User: A tyrosine sits on the opening strand of my target, a helix-turn-helix transcriptional regulator from Eubacteriales.

The target sequence: MYQLDYKAMKAKIDSSGMKQKVVAVKAGMKENHLCLILNGKRKCEAGEYISLCKALDIEPGILVKEVKTYEITGES

The starting 78-residue minibinder: GEEGEEEISEAEANRLLREKGVSYSDAAAFVRSLMKRGPDSRRAVRMFFRFMFPDEPDYGRIALRLLAALKKEAAAAQ

Structure prediction before any mutation:
């Protein structure tokens, strides 16, 4: 099973030099929406993920995390 | 293995991906990014769909179309 590496994405945002609000605007979403995604409280939709990667100028495959089958949950 | 469904049209594949906010070219770029980590194209496409659309098990037809497109691009580059 594959999931978004939320900690790695947050680290990429922090290292980008951009405020989280700026990243959210570049990705076409409200800053609270991005906050919920990063905390695992909201599912990151496919298009949202692509837009975030483009905003951060990173390749989308690098934040894909493999998860063991018995841990298939979206909880934080 | 041979776990294929019939290949769908490019227009239909584009419509299904766009419904989820993903362009065909972005999907292809994503798959190529995954392949840099080791997986071949078939495995990378499965990783892509499992990651991007975990709730949509019926994307097998889109996967076949994306694989065909990647093969055409590789052939054109050679």
């Amino acid at each position: 099973m594959y999931q978004l590496d939320y900690k790695a994405m947050k680290a990429k945002i922090d290292s980008s030099g951009m405020k989280q609000k700026v990243v959210a605007v570049k990705a076409g979403m409200k800053e609270n929406h991005l906050c919920l995604i990063l905390n695992g409280k909201r599912k990151c939709e496919a298009g949202e993920y692509i837009s975030l990667c483009k905003a951060l100028d990173i390749e989308p495959g690098i934040l894909v995390k493999e998860v063991k089958t018995y841990e298939i949950t979206g909880e934080s | 293995g041979e776990e294929g469904e019939e290949e769908i049209s490019e227009a239909e594949a584009n419509r299904l991906l766009r419904e989820k906010g993903v362009s065909y070219s972005d999907a292809a770029a994503f798959v190529r990014s995954l392949m840099k980590r080791g997986p071949d194209s078939r495995r990378a496409v499965r990783m892509f769909f499992r990651f991007m659309f975990p709730d949509e098990p019926d994307y097998g037809r889109i996967a076949l179309r994306l694989l065909a497109a990647l093969k055409k691009e590789a052939a054109a580059a050679q």

Where do they meet?

Expert: Binder helix 3 lies against that tyrosine, target Y2, and its neighbors, while helix 2 covers target I50 and the loop around P60. Every structure and binding verdict here is computed, not measured. Each design changes the incumbent, the best binder so far.

User: Is the binder worse after F30R+S33F?

Expert: Yes, it is predicted to bind far worse, with no reliable pose. On helix 2, F30 covers target Y49, I50, P60, G61 and V64, while S33 hydrogen-bonds to target E59 and the G61 backbone. Burying a charge and replacing a small donor with a ring could both hurt.

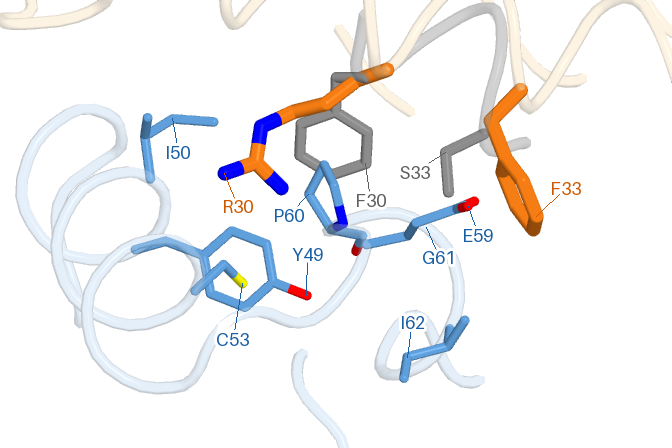
F30R+S33F overlaid on the earlier pose near target Y49, I50, E59 and P60, with old side chains gray, new ones orange and target residues blue. These views use one predicted model apiece and draw its polar contacts as dashes; only those that persist from model to model count as bonds in the text.

User: With F30L+F53L, does it hold on any differently?

Expert: Yes, it is predicted to lose hold, and its placement is uncertain. Both positions stay hydrophobic but shrink, including loop residue F53, which rests on target A46. Their effects cannot be separated here.

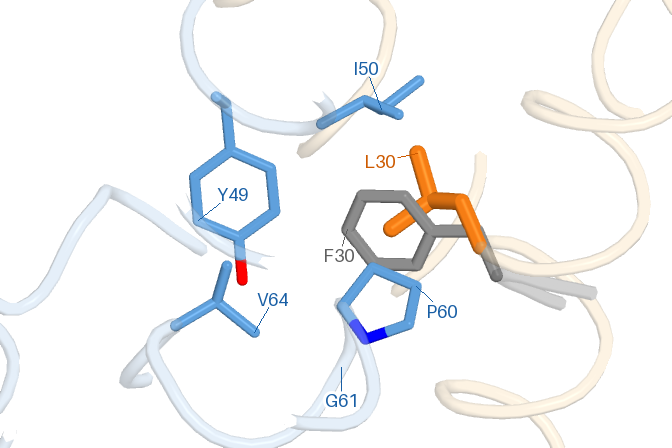
F30L beside target Y49, I50, P60 and V64.

User: Would D26W+F51L be an upgrade?

Expert: No, a large predicted downgrade, without a dependable pose. Tryptophan cannot keep the salt bridge from D26, on helix 2, to target K54. Leucine may underfill the space that F51, on helix 3, occupies against target Y2, Q3, L4, Y49 and V64.

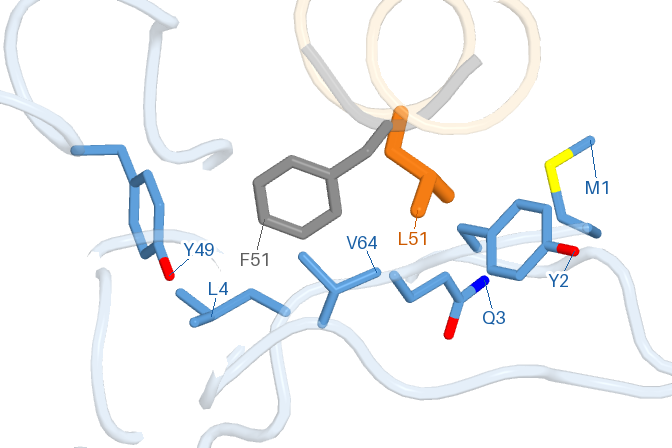
F51L overlaid on the earlier pose near target Y2, L4 and Y49.

User: True or false: V22A+F30Y favors binding.

Expert: False; the prediction strongly disfavors it and settles on no pose. Alanine shortens the loop residue touching target A46, and tyrosine brings a hydroxyl to a largely nonpolar patch. Either might be responsible.

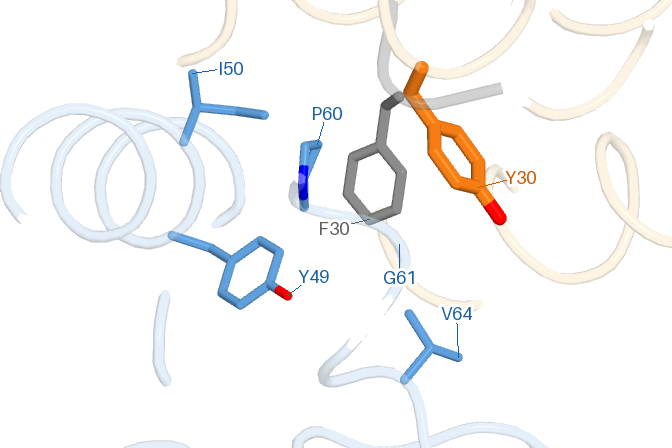
F30Y overlaid on the earlier pose near target Y49, I50 and P60.

User: Does D26Q+S33R+F51R make a worse binder?

Expert: Yes, far worse in the prediction, with no trustworthy placement. It removes the charge facing target K54, enlarges the serine beside target P60 and puts arginine into hydrophobic packing, all plausible costs.

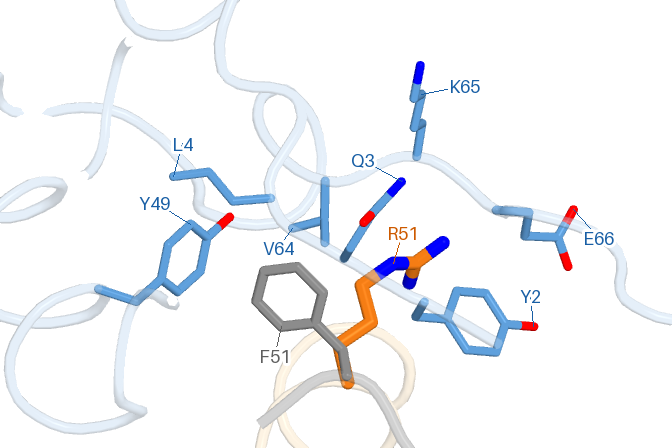
F51R near target Y2, L4, Y49 and V64.

User: Does G21A+R37A alter the hold?

Expert: Yes, the modelled hold weakens. Loop position 21 only grazes target G47 either way. On helix 2, R37 hydrogen-bonds to the backbone of target G61 and V64, whereas alanine makes no lasting contact, the likelier cost. Binder F51 also leaves target Y2.

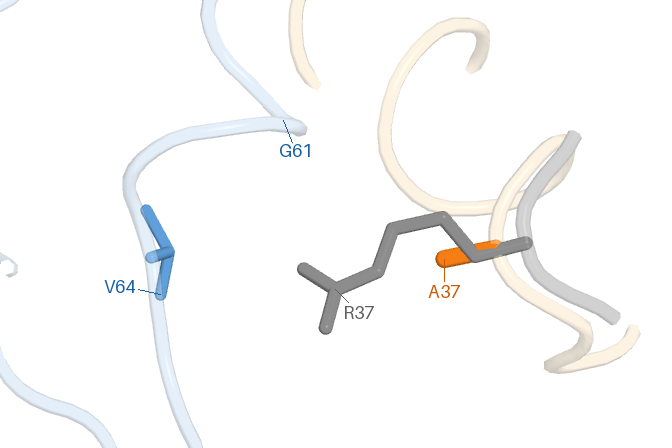
R37A beside target G61 and V64.

User: Suppose we swap in F30L+P54D. An upgrade?

Expert: Yes, a predicted upgrade, and the new incumbent. In the loop after helix 3, D54 turns simple packing on target K43 into a salt bridge. L30 keeps only target P60. Helix 3 appears to resettle: binder R43 and A44 reach target Y2, and F48 now fills F51's former site. Since F30L also appears in a losing pair, its partner change seems to matter.

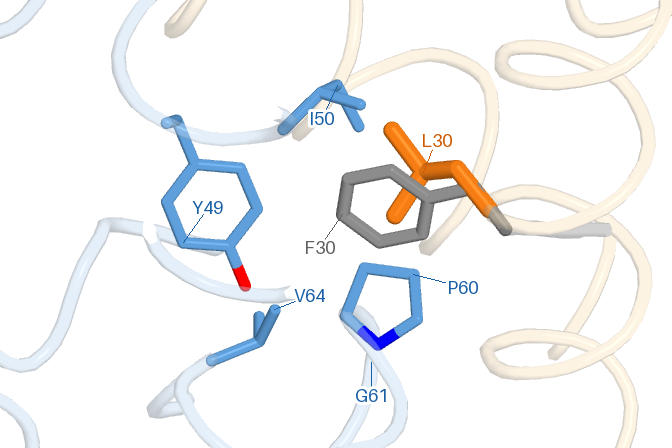
F30L amid target Y49, I50, P60 and V64.

User: True or false: G21A+F48Q+F51L favors binding.

Expert: False; predicted binding falls sharply and the pose shifts. Polar Q48 abandons target Y2, Q3, L4, Y49 and V64 for K65. L51 trades target Q3 and L4 for Y2, while A21 still skims target G47. Losing both rings probably empties the heart of the interface.

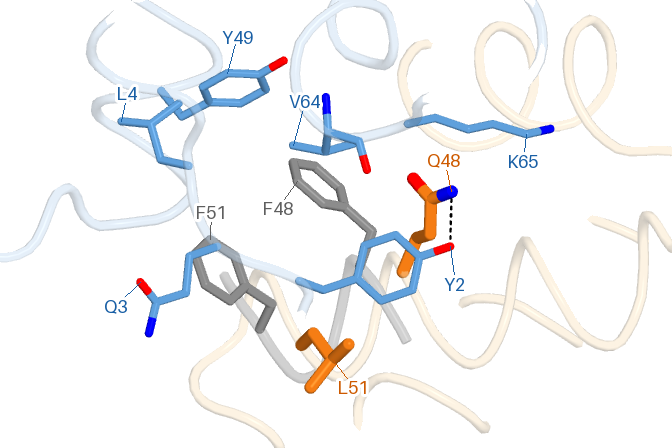
F48Q+F51L near target Y2, L4, Y49 and K65.

User: Is it worse after A44I+F51Y?

Expert: No, it is predicted to bind better and becomes the incumbent. On helix 3, I44 offers target Y2 a larger hydrophobic side chain. Y51 keeps its packing on target Q3 and L4 and adds a hydrogen bond to the L4 backbone. Binder R37 also regains its bond to target G61. Either change could contribute.

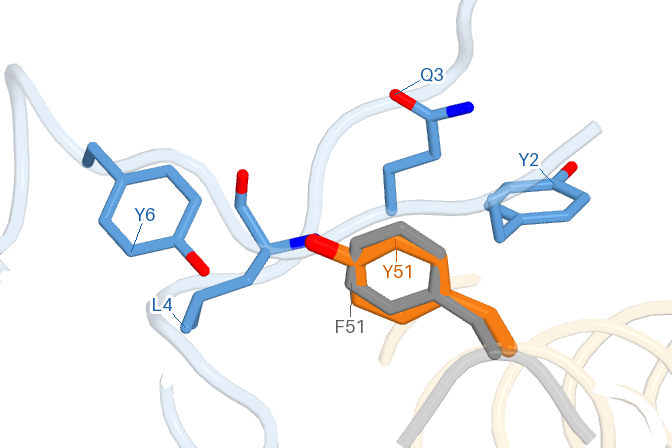
F51Y beside target Q3 and L4.

User: Does V22K+L34H change its grip?

Expert: Yes, the predicted grip is far weaker, with no convincing pose. V22 packs against target A46 and I50, and L34, on helix 2, against target G61 and V64. These nonpolar spots probably suit lysine and histidine poorly.

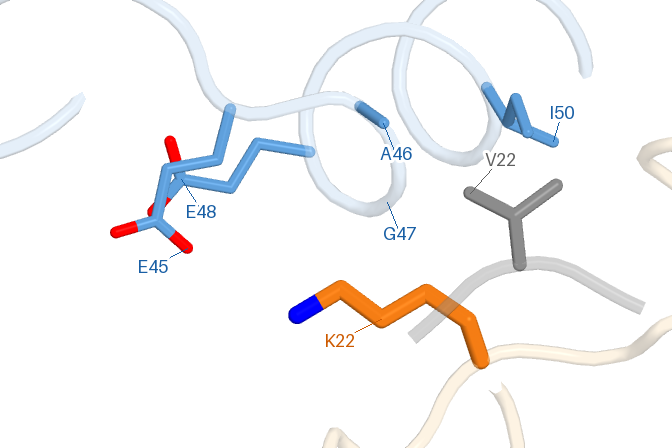
V22K near target A46 and I50.

User: Would D26P+S33T be an upgrade?

Expert: No, a steep predicted downgrade, with the pose unresolved. Proline forfeits the salt bridge to target K54 and may distort helix 2. Threonine retains a hydroxyl, but its extra methyl could crowd target P60.

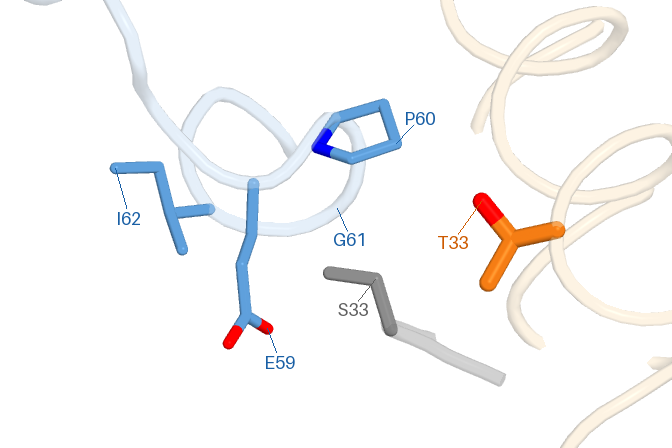
S33T overlaid on the earlier pose near target E59, P60 and G61.

User: True or false: R37M+Y51H+E73K favors binding.

Expert: False; it is predicted to disfavor binding. M37 exchanges hydrogen bonds to the target backbone for packing on target Y2 and V64. H51 keeps target Q3 and bonds through its backbone to target K43, but loses L4. Position 73, on helix 4, stays off the interface, so the other two are likelier causes.

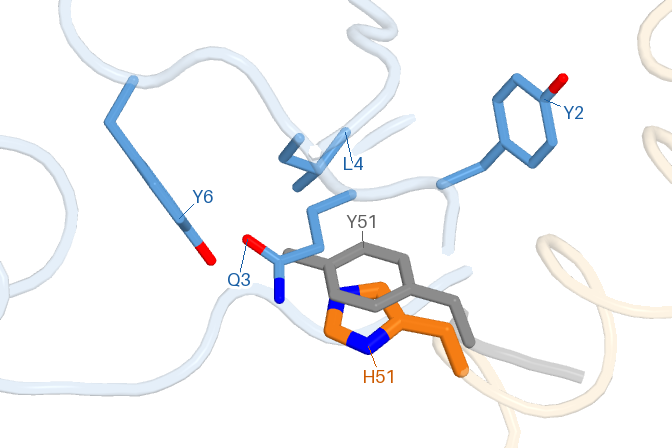
Y51H beside target Q3 and L4.

User: Is it worse after R37Y+I44F?

Expert: No, predicted binding is about the same, so the incumbent stays. Y37 gives up arginine's backbone bonds but hydrogen-bonds to target E59 and lies against G61 and I62. F44 touches target V64 as well as Y2. Binder L34 loses its packing, and binder R43 its salt bridge to target E66, so gains and losses may cancel.

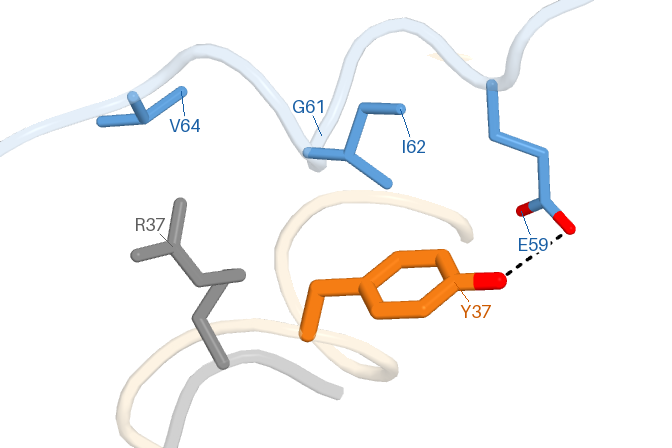
R37Y near target E59, G61 and I62.

User: With G38S+M47D+D58E, does it hold differently?

Expert: Yes, it is predicted to hold better and takes over as incumbent. Loop position 38 gains a hydroxyl and a new hydrogen bond to target Y2. On helix 3, D47 touches target M1 and Y2 as methionine does, while position 58, on helix 4, remains out of contact. Binder R37 swaps its backbone bonds for packing on target G61. The serine's bond is a plausible benefit, though not isolated.

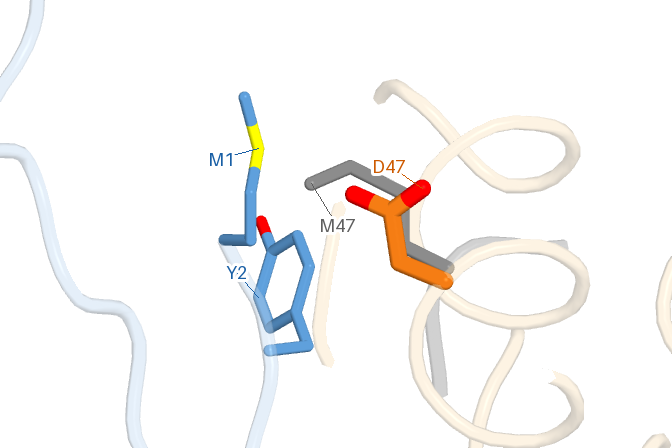
M47D beside target M1 and Y2.

User: Would L34A+F53L be an upgrade?

Expert: No, a large predicted downgrade, lacking a credible pose. It trims the side chains covering target G61, V64 and A46. Both designs containing F53L lose, which hints that the ring matters, though neither tests it alone.

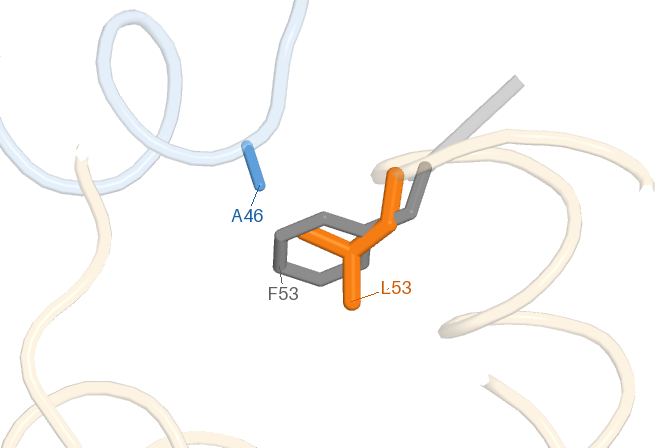
F53L beside target A46.

User: True or false: I8A+L70V favors binding.

Expert: False; predicted binding declines. Neither loop position 8 nor position 70 on helix 4 steadily touches the target, before or after, so contacts do not explain it. Smaller side chains might loosen the binder's own fold.

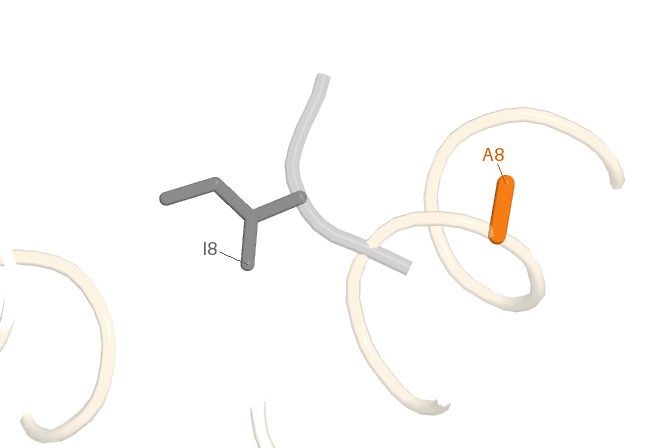
I8A, with the old binder overlaid on the new pose and no target residue close enough to draw.

User: Is it worse after L30P+Y51R?

Expert: Yes, it is predicted to bind far worse. P30 still touches target P60, but proline may strain helix 2. R51 hydrogen-bonds to target Q3, yet both it and binder F48 lose target L4. Binder R37 recovers its backbone bonds, apparently too little to compensate.

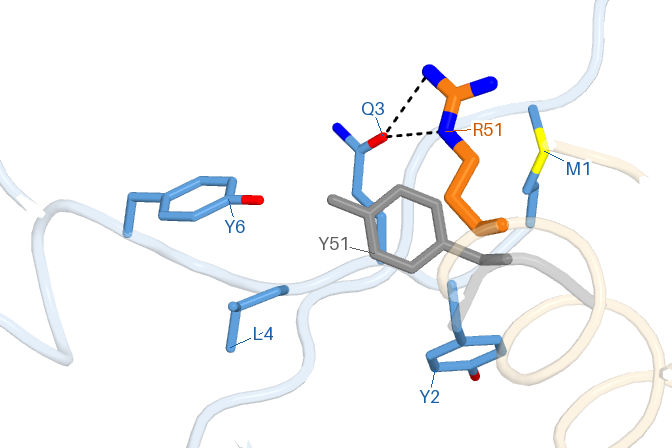
Y51R near target Q3 and L4.

User: Which design is best overall, and what does this target want?

Expert: The best carries F30L+P54D, A44I+F51Y and G38S+M47D+D58E. It has a confident modelled interface and is predicted to bind far better than the start.

Its sequence: GEEGEEEISEAEANRLLREKGVSYSDAAALVRSLMKRSPDSRRIVRDFFRYMFDDEPEYGRIALRLLAALKKEAAAAQ

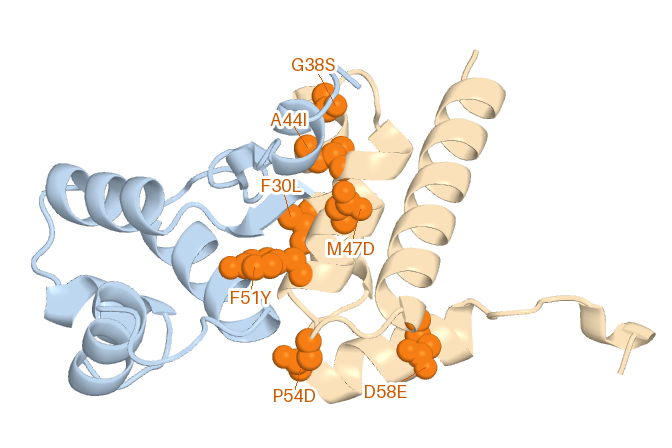
The whole final complex, with the target pale blue, the binder pale orange and side chains that differ from the start as orange spheres.

The predictions favor a hydrophobic center with polar edges, though changes come in groups, so single preferences are inferred. Binder F48 spans target Y2, Q3, L4, Y49 and V64, with Y51 alongside on Q3 and L4. Target Y2 takes a bulky hydrophobe at binder position 44 and a hydrogen bond from S38. Binder V22, M52 and F53 cover target A46, while L30 and L34 supply nonpolar packing along target P60, G61 and V64.

At the edges, the predictions favor acidic binder D26 facing target K54, and small S33 and basic K36 facing target E59. Position 37 seems to accept arginine or tyrosine. Binder D54 is retained, although its salt bridge is absent from the final interface. Avoid prolines in helix 2, anything larger than serine at 33, charged or polar replacements at 22, 30, 34 and 48, loss of the six-membered rings at 51 and 53, and trimming the binder's hydrophobic residues even away from the target.